Scientist: Which surface does this nanobody cover on the exodeoxyribonuclease 7 small subunit of Latilactobacillus sakei subsp. sakei?

The target is: MAEKKLTFEENLAQLEVIVNELETGDVPLEKAMTAFQEGVKLSQTLEETLSQAEKTMAKVMADNGEEVPLDAEEQQ

The starting binder is: QLQLVESGGGLVQAGGSLRLSCTASGSTKRMGWFRQGPGKEREFVAVISSSGSATYYVDSVKGRFTISRDNAKNTLYLQMNSLKSEDTAVYYCAAPGLDGVEYDYWGKGTRVTVSS

In silico complex, binder last:
């Protein structure tokens, strides 16, 4: 069953908990490796969300003043 | 497949306390509590790290709720104190799936009703 995606703030909270756990330094190796892997994946998810927001802002800016030239989207 | 079973819900007067439990069928990683009030979307409540050393709570429950776990028993807890009517909801425990990000495993929930 596909579950609902967490919000940006909810994912940030997850990452904060992972980072705090790793910073304690007395986590067993297995759990530390798991936490690190989860942290990397969460960081990627958060980066994708921010990248999408940046693209949306760039489009708004382009629509305000300038038309983007035709790119090569249909040639290849 | 990981199975999660919540228990401990019930009817409690405002200002009262209740402790929820969630038993997992196997070892788990990070775990969280979520809730869904009448006519509302499910909301995040609290999360605890795999070791139990780190926690995070939404502002509406800080200072009143405590998340904890007993890894030897594969059990997650939520101690709820100073309950308010707005805490009335079905409470779910949840665990991330294989990717470690999305919460793919959910219990069926336990109902908490806070009366005035």

Colleague: A mostly helical face mixing hydrophobic and charged side chains, plus the N-terminal loop. None of these binders has been made or assayed; structures and binding effects alike are computed. Numbering runs sequentially along each chain, without an antibody scheme.

Scientist: Should binder replacement Y103N count as an upgrade, a downgrade or a lateral move?

Colleague: A predicted downgrade. Y103 rests against target L6 and Q14 and hydrogen-bonds to Q14. With asparagine, no reliable binding arrangement emerges, perhaps because it cannot replace the ring's packing. The start remains our baseline, the best design so far.

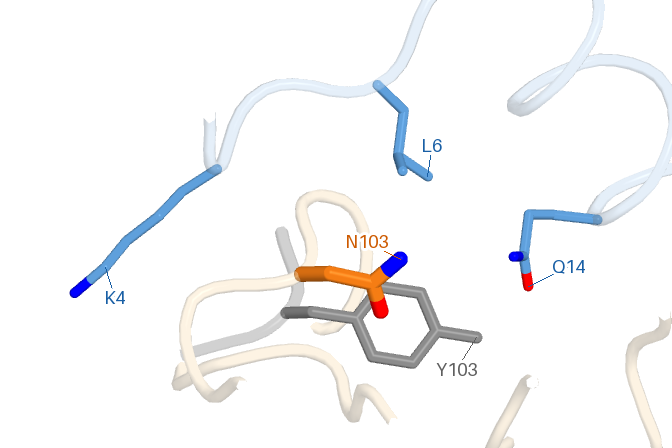
Y103N near target K4, L6 and Q14, with the old side chain gray, the new one orange and target residues blue. These views use one predicted model apiece and draw its polar contacts as dashes; some don't hold up in repeat predictions, and the text doesn't count them.

Scientist: Compare V47Y with the baseline: which binds more tightly?

Colleague: The baseline, by prediction. Binder V47 lies against target Q14 and V17. The variant cannot be placed confidently, suggesting that tyrosine is too bulky here.

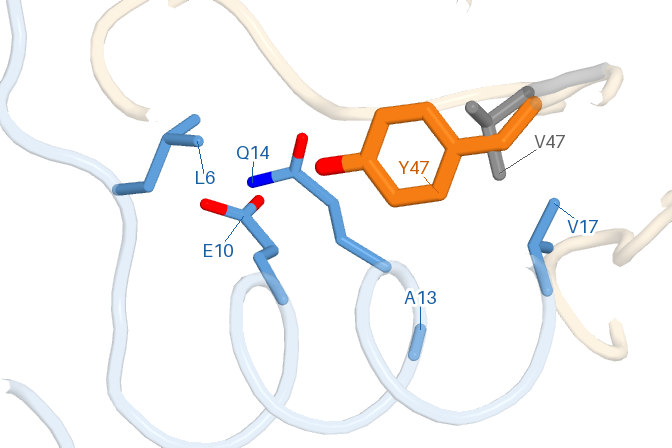
V47Y near target E10, A13, Q14 and V17.

Scientist: Is the effect of A54F on affinity positive, negative or null?

Colleague: Negative, as modelled. Alanine contacts target V17, N20 and E21. Phenylalanine reaches T24 but gives up V17, so the small methyl group may fit this helix better.

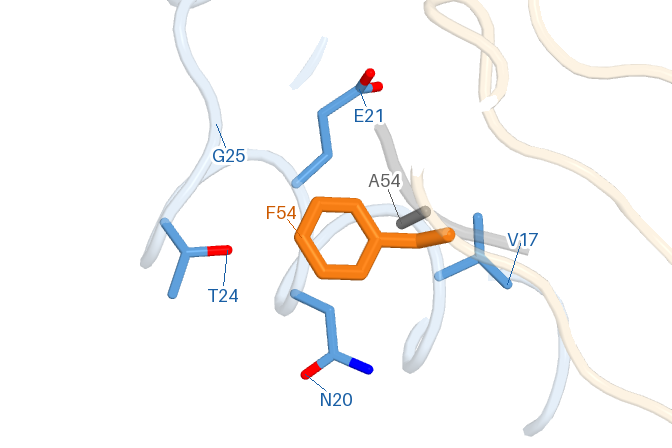
A54F beside target V17, N20, E21 and T24.

Scientist: Quick check on D99W: gain, loss or wash?

Colleague: A predicted wash, so it isn't kept. Aspartate only grazes target K41, and tryptophan finds no lasting partner, although binder V101 adds contact with target E38. Position 99 seems peripheral.

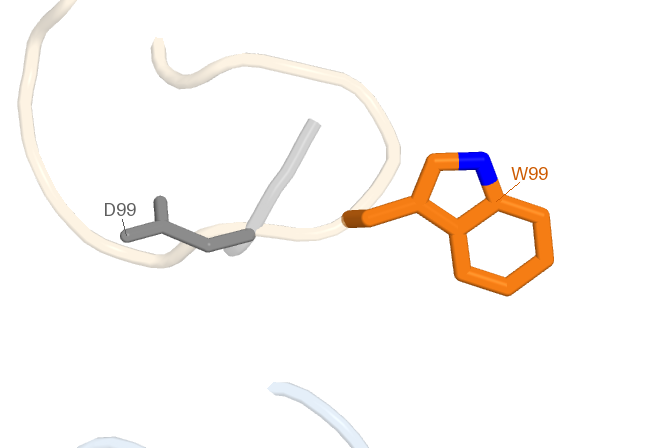
D99W, with no target residue near enough to draw.

Scientist: How should we rate Y103R against the baseline?

Colleague: As a large predicted downgrade, with no trustworthy placement. Arginine and asparagine can both hydrogen-bond, so the missing ingredient is plausibly tyrosine's aromatic fit against target L6 and Q14.

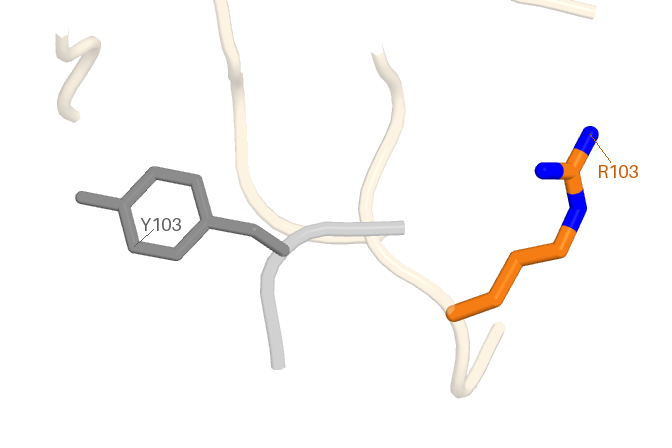
Y103R, with the old binder overlaid on the new pose and no target residue near enough to draw.

Scientist: Which binds more tightly, S49D or the baseline?

Colleague: The baseline is expected to. Binder S49 hydrogen-bonds to target E21. Aspartate swaps that hydroxyl donor for a negative charge facing another, which may explain why the variant's placement is uncertain.

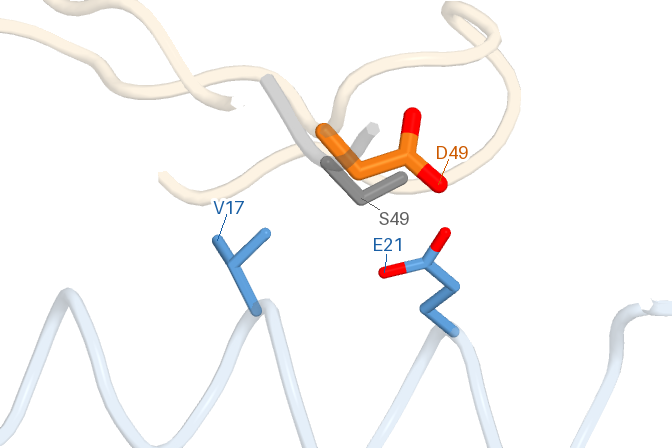
S49D beside target V17 and E21.

Scientist: Is S51D/G52I positive, negative or null for affinity?

Colleague: Strongly negative in the prediction. Binder S51 hydrogen-bonds to target E21 through both backbone and side chain, while G52 just brushes it. The variant has no dependable pose. Charge repulsion or lost glycine flexibility could contribute, but this pair doesn't separate them.

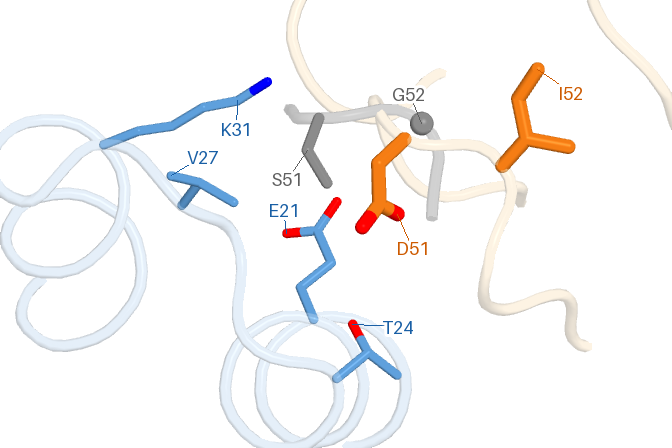
S51D/G52I near target E21, T24, V27 and K31.

Scientist: And V47N: gain, loss or wash?

Colleague: A large predicted loss. Valine's packing against target Q14 and V17 gives way to an uncertain arrangement. Asparagine is similar in size but polar; taken with tyrosine, this suggests the position needs something both compact and hydrophobic.

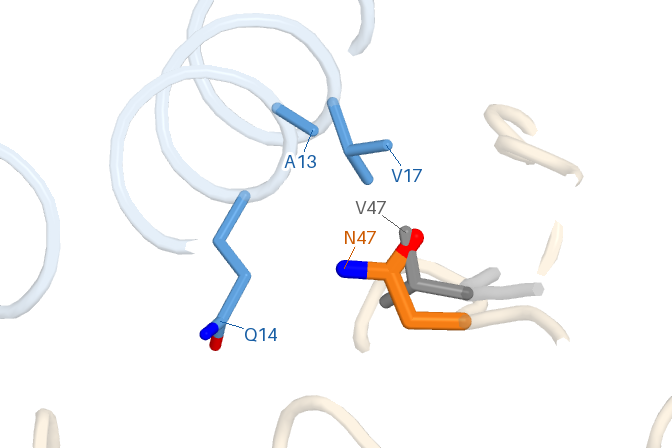
V47N beside target A13, Q14 and V17.

Scientist: Is R30I/Y56W a step up, down or sideways?

Colleague: Down, as computed, with no convincing pose. Binder R30 hydrogen-bonds to target Q14, leans on I18 and forms a salt bridge with E38. Binder Y56 contacts target A13 and E16. Isoleucine cannot supply arginine's polar interactions, though the larger tryptophan could also be responsible.

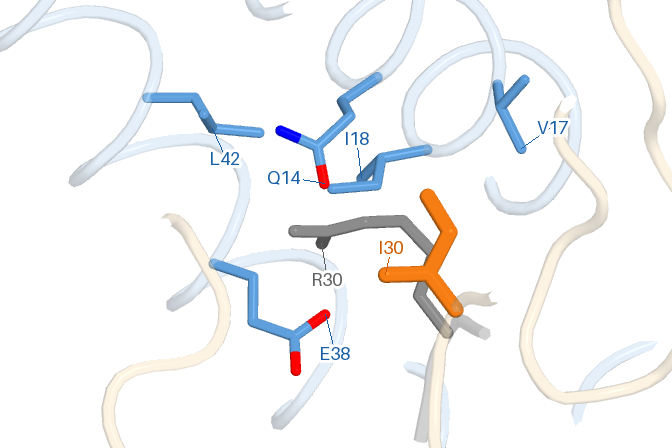
R30I among target Q14, I18 and E38.

Scientist: Between V101D and the baseline, which holds on more tightly?

Colleague: Neither; the predictions look equivalent. Aspartate keeps valine's contacts with target K41 and L42 and adds a hydrogen bond to T45. Packing grows elsewhere, but binder R42 loses its salt bridge to target E3, and binder S50 its backbone hydrogen bond to target E21. These changes may cancel. Valine stays.

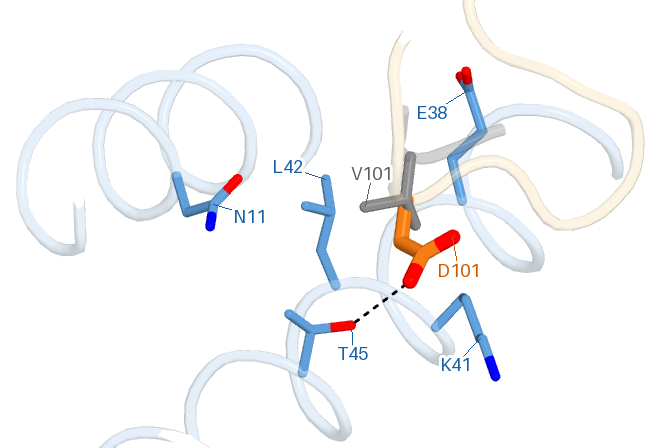
V101D near target K41, L42 and T45.

Scientist: What is the effect of G100R: positive, negative or null?

Colleague: Null, by prediction, so glycine stays. It skims target E38, and arginine merely skims E3 and E38, forming no salt bridge despite the opposite charges. Binder D99 gains a backbone hydrogen bond to target K41, while binder R42 loses its bridge to target E3.

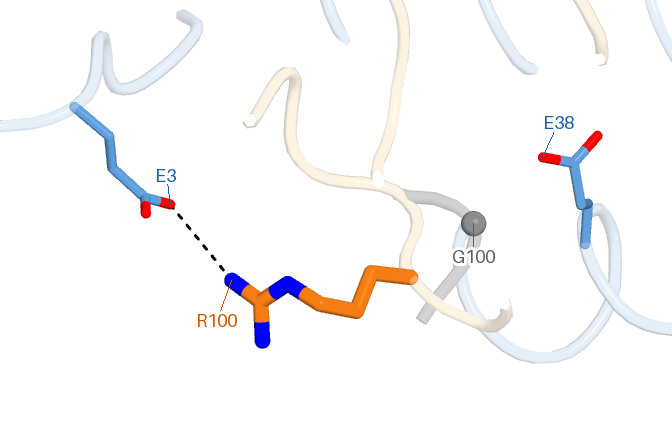
G100R with target E3 and E38.

Scientist: Quick check on S50W: gain, loss or wash?

Colleague: A predicted gain, and the new baseline. Tryptophan keeps the backbone hydrogen bond to target E21 and extends onto V27, P28 and K31. Its broad ring probably suits valine, proline and the hydrocarbon stretch of lysine, outweighing the loss of binder R42's salt bridge.

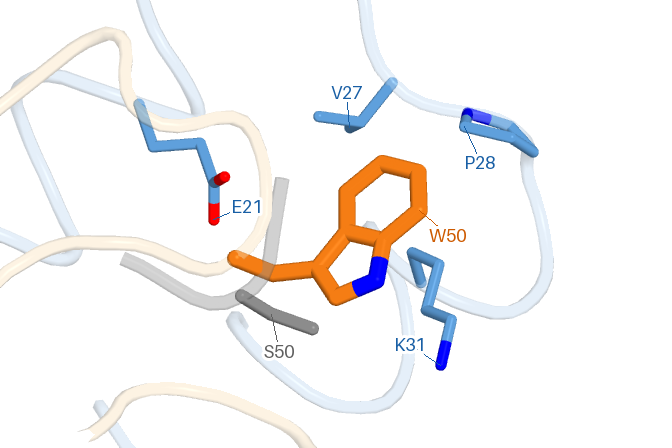
S50W beside target E21, V27, P28 and K31.

Scientist: On that baseline, is D104V an upgrade, a downgrade or a lateral move?

Colleague: A predicted upgrade, also carried forward. Aspartate has no stable target contact, and valine only brushes target E3, while binder K29 gains packing against target E38. Removing a negative charge near E3 may help, but these contacts explain little.

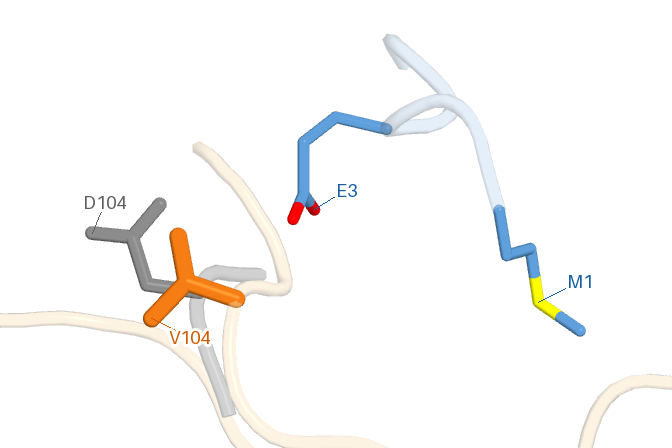
D104V near target M1 and E3.

Scientist: Compare S51D alone with the baseline: which binds more tightly?

Colleague: The baseline, by a wide predicted margin. Serine hydrogen-bonds to and packs against target E21, whereas the aspartate variant cannot be positioned reliably. This replacement is therefore damaging without G52I, probably through repulsion between carboxylates.

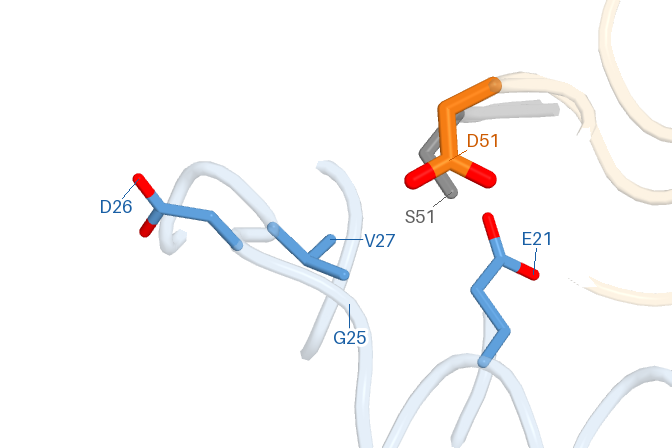
S51D near target E21, G25, D26 and V27.

Scientist: Is the effect of D99E/V104H positive, negative or null?

Colleague: Negative, as modelled. Glutamate, like aspartate, hardly reaches target E38 and K41. Histidine turns valine's glancing contact with target E3 into packing and a hydrogen bond. The contacts don't explain the decline, and neither replacement can be blamed alone.

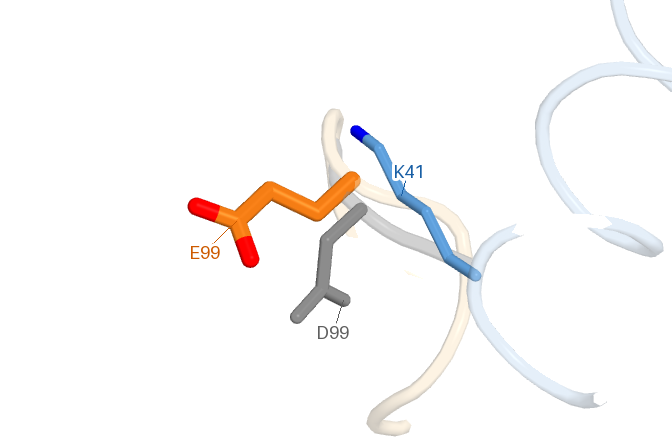
D99E near target K41.

Scientist: And W50S: gain, loss or wash?

Colleague: A large predicted loss, so tryptophan stays. Serine retains the backbone hydrogen bond to target E21 but abandons V27, P28 and K31. That supports the value of the ring's packing, now with binder V104 present.

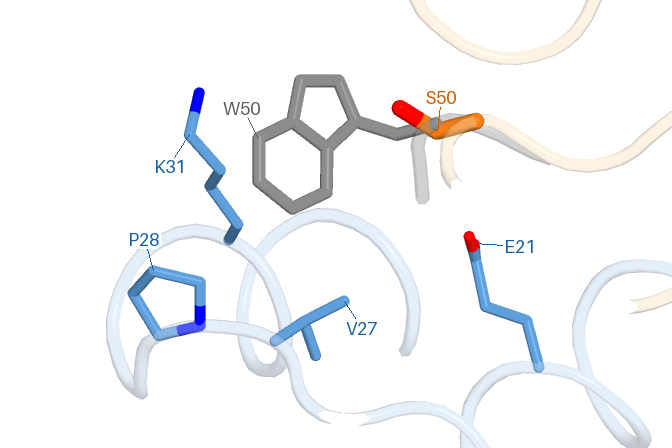
W50S beside target E21, V27, P28 and K31.

Scientist: Should S49T/E102T count as a step up, down or sideways?

Colleague: Up, by prediction, and both are kept. Binder T49 preserves the hydrogen bond to target E21 and adds packing against V17, plausibly through its extra methyl. Binder position 102 trades a salt bridge with target K5 for packing against E3. Nearby, binder Y103 gains a backbone-to-backbone hydrogen bond with target K4. Neither replacement can take the credit alone.

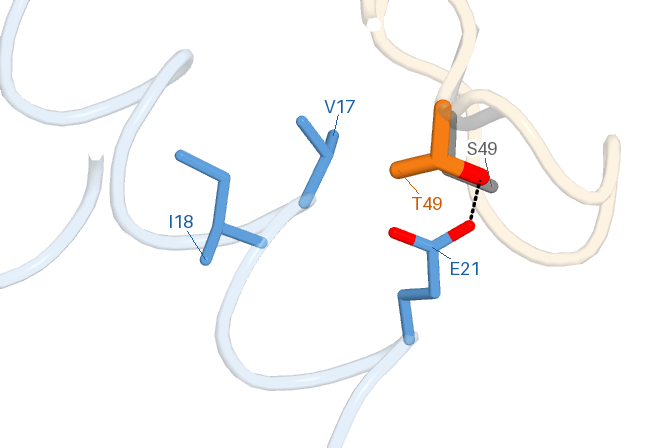
S49T beside target V17, I18 and E21.

Scientist: Which design comes out best overall?

Colleague: The one carrying S49T/S50W/E102T/D104V. It is predicted to bind far better than the start, with a confidently modelled interface.

Its sequence is: QLQLVESGGGLVQAGGSLRLSCTASGSTKRMGWFRQGPGKEREFVAVITWSGSATYYVDSVKGRFTISRDNAKNTLYLQMNSLKSEDTAVYYCAAPGLDGVTYVYWGKGTRVTVSS

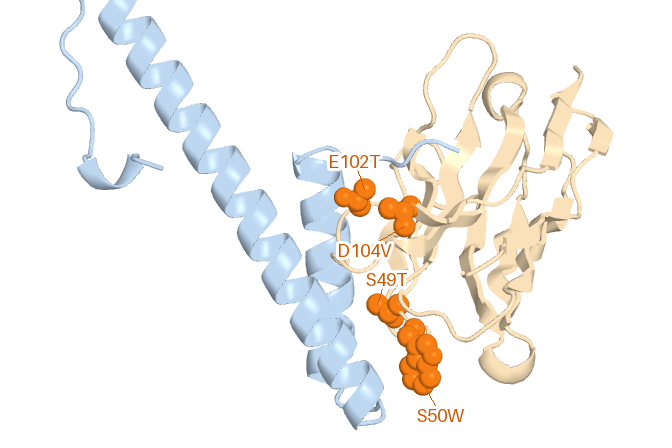
The whole final complex, with the target pale blue, the binder pale orange and the side chains of S49T/S50W/E102T/D104V as orange spheres.

Scientist: What does this target want from a binder?

Colleague: The predictions favor small hydroxyl side chains at binder positions 49 and 51 to hydrogen-bond with target E21, and tryptophan between them to cover target V27, P28 and K31. They favor compact, hydrophobic valine at 47 and small alanine at 54 against target V17, and tyrosine at 103 against target L6 and Q14. Binder R30 pairs with target E38 and seems worth keeping, though no variant changes it alone. Near target E3, valine is preferred to aspartate at 104, while the threonines at 49 and 102 are supported only as a pair.

They disfavor acids facing target E21, bulky or polar replacements at binder 47, a large ring at 54, and losing the rings at 50 or 103. The single replacements at 99, 100 and 101 bring no predicted benefit, even when they add a hydrogen bond.